# A helical minibinder against a RiboL-PSP-HEPN protein

The starting design was a 79-residue minibinder that rested its second and fourth helices against a RiboL-PSP-HEPN domain-containing protein from Pseudomonadota.

Target sequence, possibly one domain of the protein: MSKASNTFALSIHDAENLLKHFNTLNTQPPPPEIEVLKRAGLIMAMTAWETYVEDRVQEVAEQRLSALTDSSISAFVKGKLDEEIKRLHNPTSDKTIQLFRDYAGIDLTAKWSWNNFEPKLVRERLNQYMKLRGDVVHRSRVSNGDTSTAHPVKKEDLERAINFLKELVRATESAFI

Starting binder: MSKESDKFYEELLKIIKKANKERAEGDEDAIDEVLLAIFQKVPRISKEQAEELLKAIKDPEDRKKVKAIIDAYFAMKSQ

Modelled complex:
């Protein structure tokens, strides 16, 4: 198990706990104050994935560079990777695949697949979840001034996002075996 | 597969030829673009193609740096 995947497992568990607390508090009618737990859960889950990508690409690039005796070459390549990571803002699935290709030497395109998820669907779904997280983070008030619904995250969508990201990390890690 | 690797080989060769010209014009950092491109693309070309790219690098010091990246990758692959 990679260090990045272990960190992800801890981070995604926090999103699972937020969902669990939402389910415990979700009465009929649902208290409006618990809607934030779903939004926080989605933010934490997607952030866990982005951190995993950054950590994992850096781990493998450093491993590949560790055999070089010339530290200036290693510093140059690591500097370029650091620049690309700094500019990541809701990266598309294609950008993520490009980072692993360019710096980790692995093509994830066909590796992102599991039951009911062909590679194209995986890329599309990841992009949808990235957009949803971006909308939740950059939310604006509805025009009538009510903020309670300004990007509701459905419980089912949060559940699906968490499960999707766990399978995605598993599929990504299997590409390194 | 060999079609795709040939594409990356030709791209790398163009970058090397550009770097050779820039080096001859006095740019001592011209090889930096080659170093990055080789690091990124060596998994997509054959060992034989990588060896041919080395021959295309005119400056001996530049060639040594690029060789280190190529050798490190293929040593890892053989493990």
């Amino acid at each position: 198990m990679s260090k990045a995947s272990n960190t992800f497992a801890l981070s995604i568990h926090d999103a699972e706990n937020l969902l669990k607390h939402f389910n415990t508090l979700n009465t009929q009618p649902p208290p409006p104050e618990i809607e934030v737990l779903k939004r926080a859960g989605l933010i934490m889950a997607m952030t866990a994935w982005e951190t995993y990508v950054e950590d994992r690409v850096q781990e493998v690039a450093e491993q590949r560079l560790s055999a070089l005796t010339d530290s200036s070459i290693s510093a140059f390549v690591k500097g370029k990777l650091d620049e690309e990571i700094k500019r990541l803002h809701n990266p598309t699935s294609d950008k993520t695949i490009q980072l692993f290709r360019d710096y980790a030497g692995i093509d994830l395109t066909a590796k992102w697949s599991w039951n009911n998820f062909e590679p194209k669907l995986v890329r599309e779904r990841l992009n949808q979840y990235m957009k949803l997280r971006g909308d939740v983070v950059h939310r604006s008030r509805v025009s009538n001034g009510d903020t309670s619904t300004a990007h509701p995250v459905k419980k089912e969508d949060l559940e699906r996002a968490i499960n999707f990201l766990k399978e995605l990390v598993r599929a990504t890690e299997s590409a390194f075996i | 597969m060999s079609k795709e690797s040939d594409k990356f080989y030709e791209e790398l060769l163009k970058i090397i030829k550009k770097a050779n010209k820039e080096r001859a014009e006095g740019d001592e950092d011209a090889i930096d673009e080659v170093l990055l491109a080789i690091f990124q693309k060596v998994p997509r070309i054959s060992k034989e193609q990588a060896e041919e790219l080395l021959k295309a690098i005119k400056d001996p010091e530049d060639r040594k740096k690029v060789k280190a990246i190529i050798d490190a990758y293929f040593a890892m692959k053989s493990q």

On binder helix 2, Phe39 nestled among the target's Ala61, Arg64, Leu65, Val77 and Tyr103, with a backbone hydrogen bond to Arg64. The following loop lay against target Arg101 and Gly105, while helix 4 met target Arg64, Leu68 and Ile73. Nothing was measured; all structures and effects on binding were model predictions.

## 1. Position 32

The first candidate changed binder aspartate 32 to asparagine and scored level with the starting design, which remained the incumbent. Both side chains leaned from helix 2 onto target Phe76, suggesting that this contact did not need a negative charge.

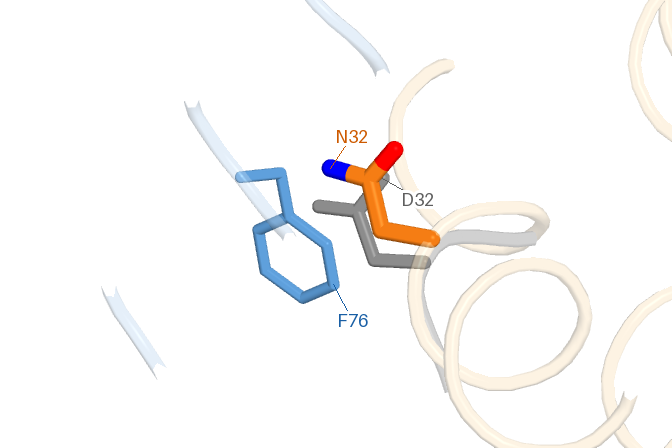
Aspartate 32 to asparagine beside target Phe76, with the old side chain gray, the new one orange and the target blue. Only one of the repeated predictions is pictured each time, with dashes for its possible hydrogen bonds; the text counts only contacts that most of the models share.

## 2. Position 32

Changing aspartate 32 to valine was predicted to impair binding. Valine still touched target Phe76, and binder Leu35 and Leu36 gained contacts with target Ile73 and Phe76, respectively. The contacts did not explain the decline, though valine's branching near the backbone generally suits helices poorly.

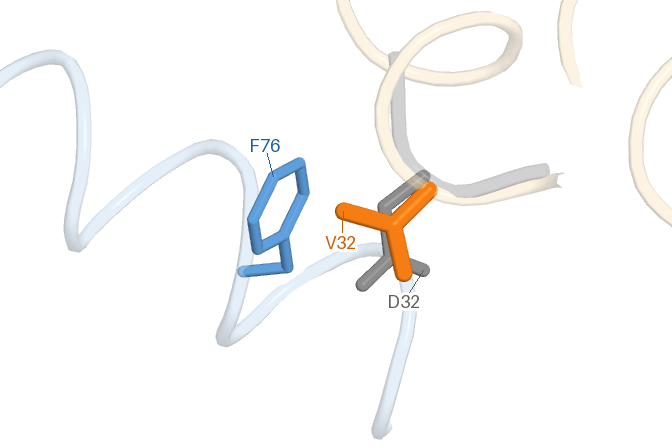
Aspartate 32 to valine beside target Phe76.

## 3. Positions 39 and 42

A candidate pairing phenylalanine 39 to valine with valine 42 to isoleucine scored far below the incumbent. It could not be placed reliably on the target. Of these helix 2 residues, Phe39 had filled the site around target Leu65, Val77 and Tyr103, whereas Val42 had only grazed target Arg64. Losing the ring was the likelier cause, although neither change was tested alone.

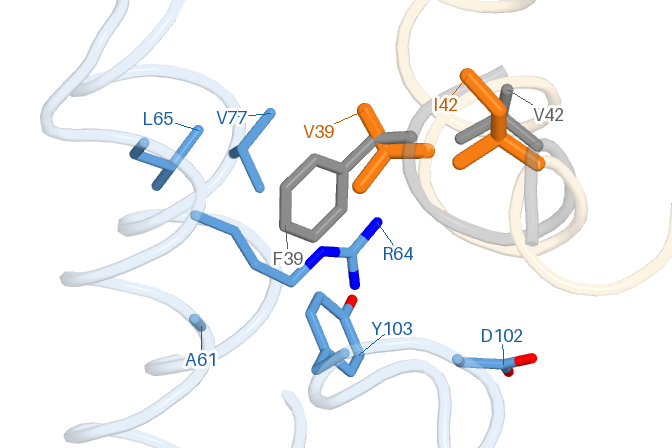
Phenylalanine 39 to valine and valine 42 to isoleucine, laid onto the earlier pose near target Arg64, Leu65, Val77 and Tyr103.

## 4. Positions 68 and 69

Together, alanine 68 to phenylalanine and isoleucine 69 to asparagine were predicted to impair binding severely. No dependable pose emerged. On helix 4, Ala68 had brushed target Leu68, and Ile69 had covered target Leu68 and Ile73. The ring may have crowded this greasy patch, or the polar amide may have matched it poorly.

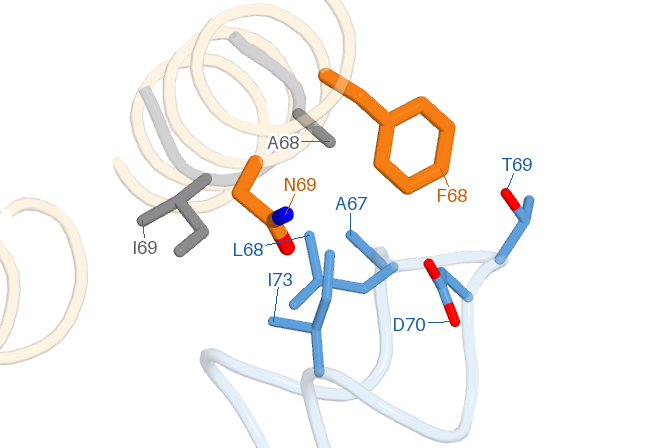
Alanine 68 to phenylalanine and isoleucine 69 to asparagine, laid onto the earlier pose near target Leu68 and Ile73.

## 5. Position 44

With the change of arginine 44 to phenylalanine, the candidate scored far above the incumbent and replaced it. The arginine, in the loop after helix 2, had pressed its positive charge close to that of target Arg101. Phenylalanine kept that contact and also reached target Gly105 and Ile106, plausibly trading repulsion for broader nonpolar packing. Elsewhere, binder Ala72 met target Ala67, and binder Gln40 lost its hydrogen bond to target Tyr103.

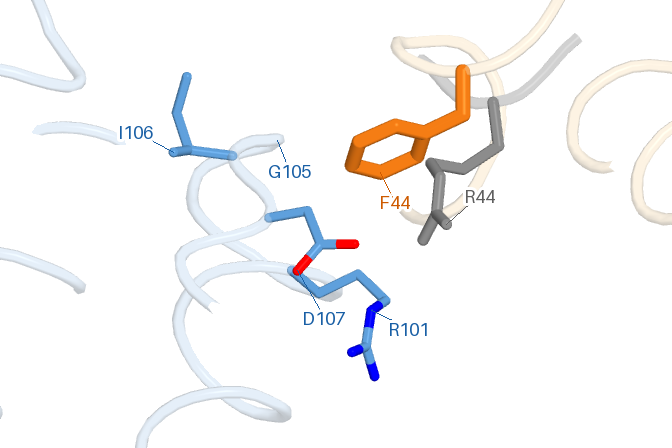
Arginine 44 to phenylalanine near target Arg101, Gly105, Ile106 and Asp107.

## 6. Positions 40 and 44

Combining glutamine 40 to tyrosine with phenylalanine 44 to leucine put the candidate far below the incumbent. Its placement was uncertain. Binder Gln40 had rested on target Asp102, and Phe44 had spanned target Arg101, Gly105 and Ile106. Extra bulk on helix 2, shorter reach from the loop, or both could have been responsible.

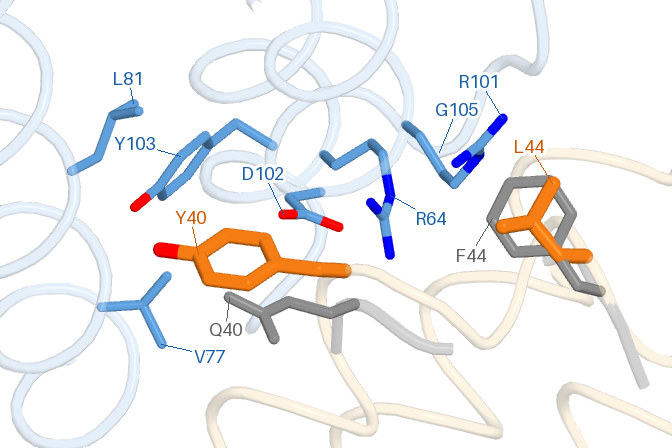
Glutamine 40 to tyrosine and phenylalanine 44 to leucine near target Arg101, Asp102, Tyr103 and Gly105.

## 7. Position 44

The single change of phenylalanine 44 to glutamine was predicted to impair binding greatly. Glutamine touched target Arg101 but lost Gly105 and Ile106. Since glutamine is also uncharged, the ring's advantage seemed to depend on its packing, beyond any relief of repulsion.

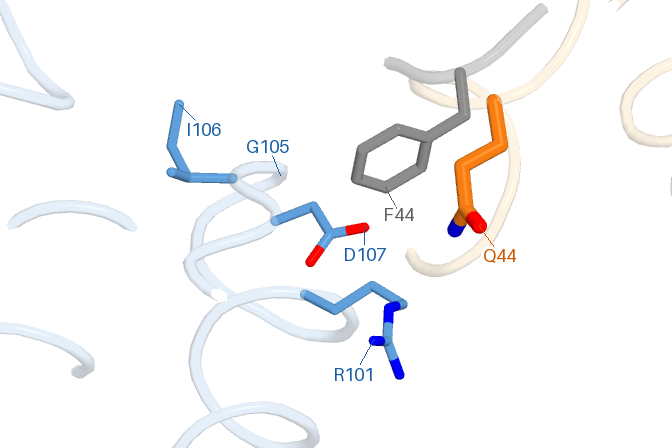
Phenylalanine 44 to glutamine near target Arg101, Gly105 and Ile106.

## 8. Position 41

Predicted binding was essentially unchanged by lysine 41 to methionine, and the incumbent stayed. Although helix 2 carried much of the interface, neither side chain at this position made lasting contact with the target.

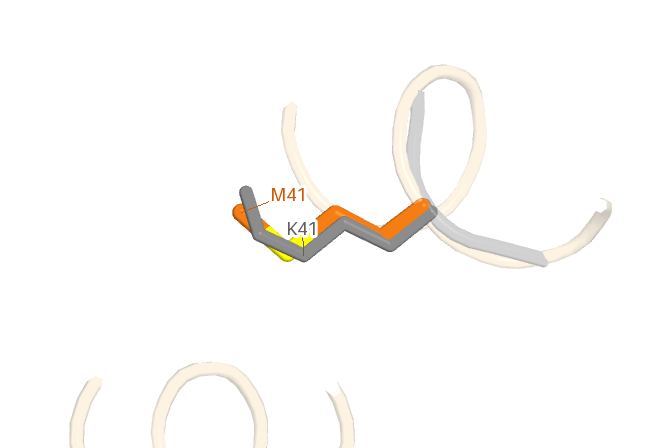
Lysine 41 to methionine, with no target residue near enough to draw.

## 9. Positions 35 and 40

The candidate carrying leucine 35 to tyrosine and glutamine 40 to tryptophan scored far below the incumbent. Tyrosine lay against target Phe76, which leucine had only skimmed, and tryptophan added target Tyr103 to the existing Asp102 contact. These gains left the outcome unexplained: larger rings on helix 2 touched more of the target without making a better design.

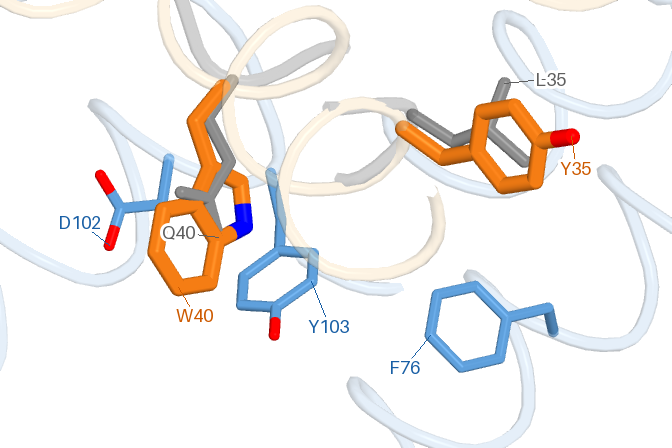
Leucine 35 to tyrosine and glutamine 40 to tryptophan near target Phe76, Asp102 and Tyr103.

## 10. Positions 32 and 68

Aspartate 32 to asparagine, joined by alanine 68 to valine, was predicted to improve binding, and both were carried forward alongside Phe44. Asparagine kept the contact with target Phe76. Valine settled against target Leu68, Asp70 and Ile73, where alanine had scarcely reached Leu68. Because the asparagine alone had been neutral in the starting design, the gain probably came from valine filling spare room, though a joint effect remained possible.

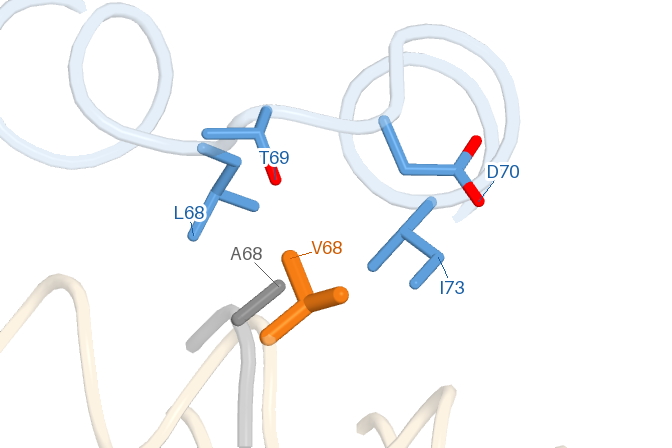
Alanine 68 to valine near target Leu68, Thr69, Asp70 and Ile73.

## 11. Positions 41 and 69

A candidate with lysine 41 to methionine and isoleucine 69 to valine scored below the new incumbent. Position 41 again made no stable contact. The shorter side chain at 69 touched target Leu68 instead of Ile73, while binder Val68 lost target Leu68 and Asp70, and binder Leu35 lost target Phe76. Methionine had earlier been neutral, so loosened packing from the smaller valine was the more plausible cause.

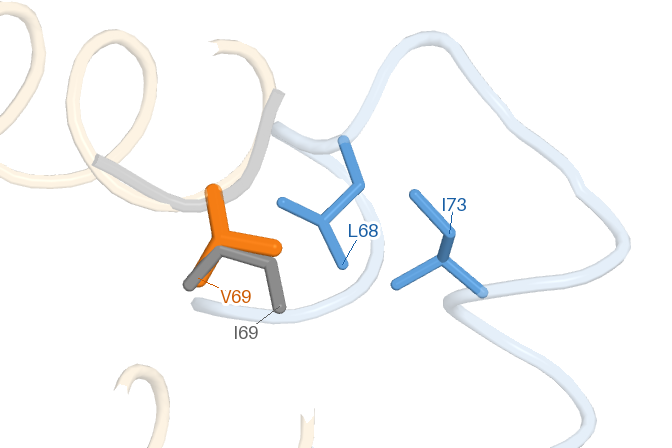
Isoleucine 69 to valine near target Leu68 and Ile73.

## 12. Positions 68 and 72

Changing valine 68 to tyrosine and alanine 72 to tryptophan was predicted to impair binding sharply. Tyrosine kept target Leu68 and hydrogen-bonded to target Thr69, but gave up Asp70 and Ile73. Tryptophan reached target Arg64 as well as Ala67 and Leu68. Binder Leu36 gained target Val77, but binder Leu35 and Lys65 parted from target Phe76 and Ile73, respectively. The added bulk may have kept helix 4 from seating closely.

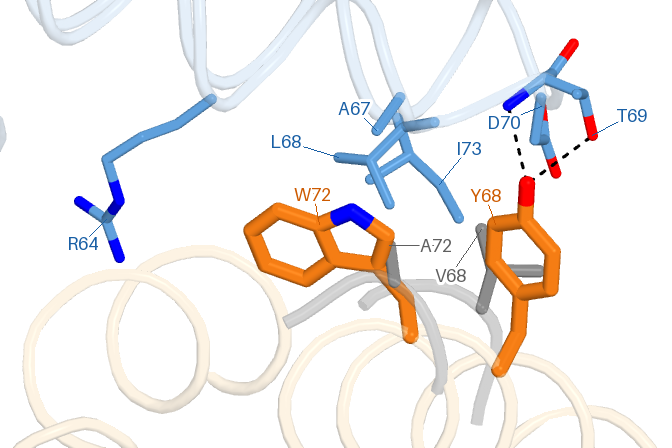
Valine 68 to tyrosine and alanine 72 to tryptophan near target Arg64, Leu68, Thr69 and Ile73.

## 13. Position 8

After the change of phenylalanine 8 to arginine, the candidate scored about even with the incumbent and was not kept. The ring on helix 1 had made no regular target contact, whereas arginine brought a like charge near target Arg101. Any repulsion at this peripheral position apparently cost little.

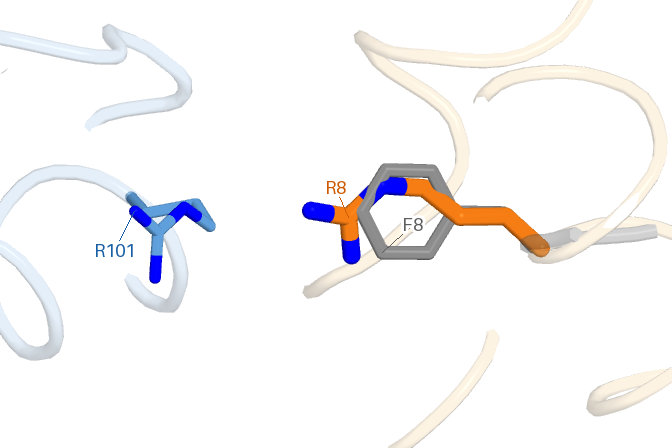
Phenylalanine 8 to arginine near target Arg101.

## 14. Positions 55 and 56

Lysine 55 to glycine with alanine 56 to lysine left predicted binding much the same, and the incumbent stood. Both positions lay on helix 3 and had no persistent target contact before or after.

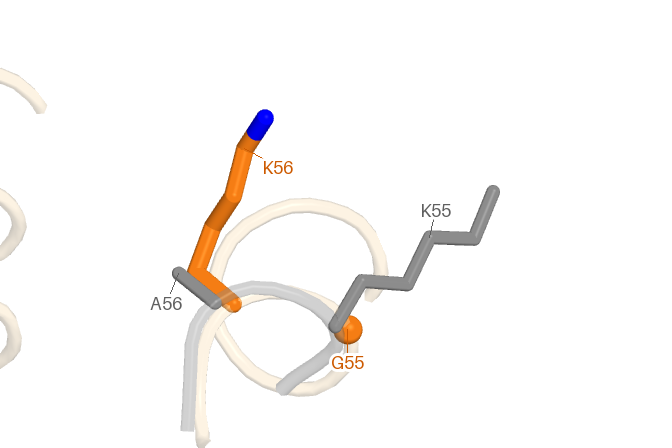
Lysine 55 to glycine and alanine 56 to lysine, with no target residue near enough to draw.

## 15. Positions 36 and 69

The pairing of leucine 36 to methionine and isoleucine 69 to glutamate scored far below the incumbent. On helix 2, methionine kept target Lys80 and added Phe76, Val77 and Tyr103. Glutamate left target Ile73 for Leu68 and hydrogen-bonded to target Thr69 and the Asp70 backbone. Binder Asn32 and Leu35 lost target Phe76, and target Ile73 exchanged binder Lys65 for Leu35. A charge beside the hydrophobic patch may have cost more than the hydrogen bonds repaid, but methionine's share was unknown.

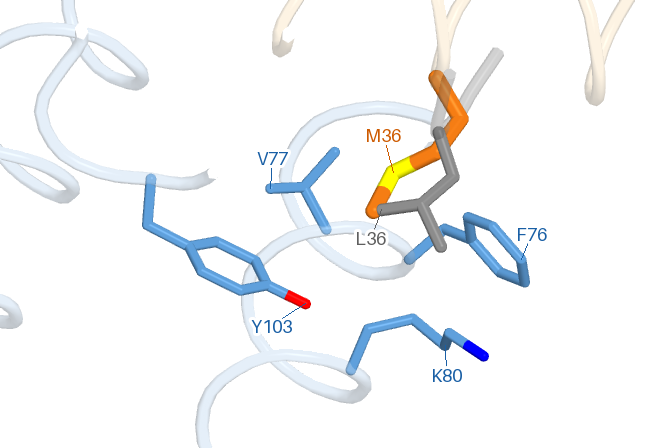
Leucine 36 to methionine near target Phe76, Val77, Lys80 and Tyr103.

## 16. Positions 39 and 65

Phenylalanine 39 to leucine with lysine 65 to glutamate was predicted to impair binding heavily. The binder adopted a different pose. Its Leu39 met target Ala40 and Met44 instead of the ring's former site, and its Glu65 touched target Val36 and formed a salt bridge with target Arg39, where lysine had rested on target Ile73. Either change might have undermined the original seating.

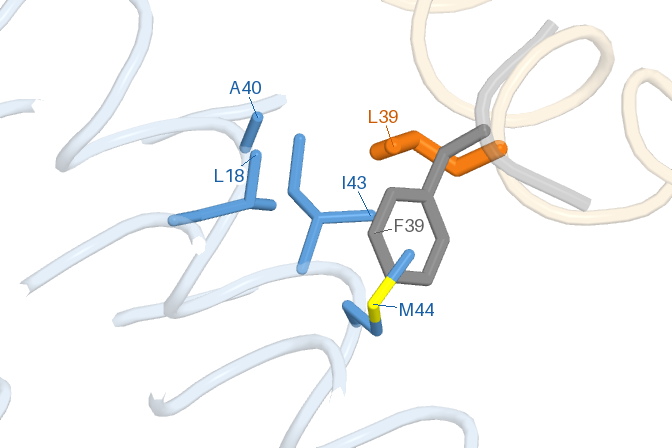
Phenylalanine 39 to leucine near target Leu18, Ala40, Ile43 and Met44, with the earlier binder laid onto the candidate's pose.

## 17. Position 43

Changing proline 43 to glutamine dropped the candidate far below the incumbent. Glutamine kept the contact with target Gly105 and added a hydrogen bond to the backbone of target Arg101, and binder Ile69 gained target Leu68. However, the binder's Phe44 lost target Gly105 and Ile106. Proline restricts the backbone and had probably shaped the loop to present the neighboring ring.

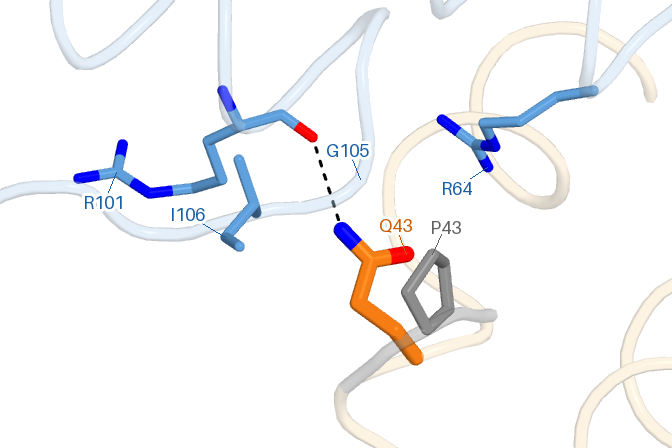
Proline 43 to glutamine near target Arg64, Arg101, Gly105 and Ile106.

## The resulting design and the target's preferences

The best design was candidate 10, which scored far above the start and had a confidently predicted interface. It carried aspartate 32 to asparagine, arginine 44 to phenylalanine and alanine 68 to valine.

Final binder: MSKESDKFYEELLKIIKKANKERAEGDEDAINEVLLAIFQKVPFISKEQAEELLKAIKDPEDRKKVKVIIDAYFAMKSQ

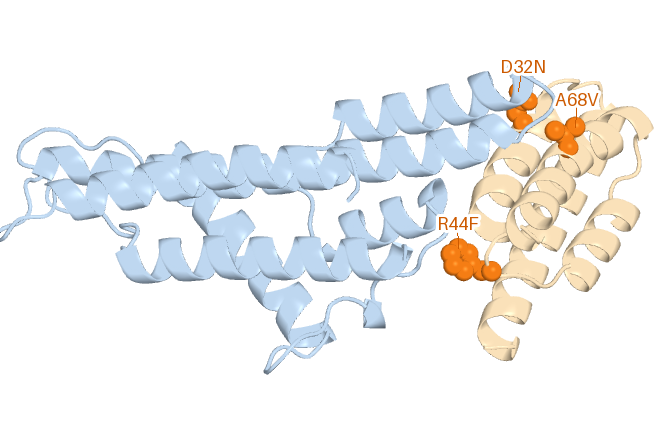
The final complex, with the target pale blue, the binder pale orange and the side chains that differ from the start as orange spheres.

The predictions favored closely fitted nonpolar side chains in three places. Binder Phe39 occupied the site formed by target Arg64, Leu65, Val77 and Tyr103, although its smaller replacements were tested only alongside other changes. Binder Phe44, apparently positioned by Pro43, offered an aromatic face to target Arg101, Gly105 and Ile106, and had the clearest support from single changes. On helix 4, medium-sized Val68 and Ile69 with a small Ala72 suited the patch around target Leu68 and Ile73.

The modelled interface accepted aspartate or asparagine at binder position 32 and tolerated the changes tried at 8, 41, 55 and 56. The predictions disfavored valine at 32, glutamine at 43, and arginine or glutamine at 44. They also went against paired changes that put large rings at 35, 40, 68 or 72, or a shorter or polar residue at 69. New hydrogen bonds did not rescue any candidate that gave up established packing.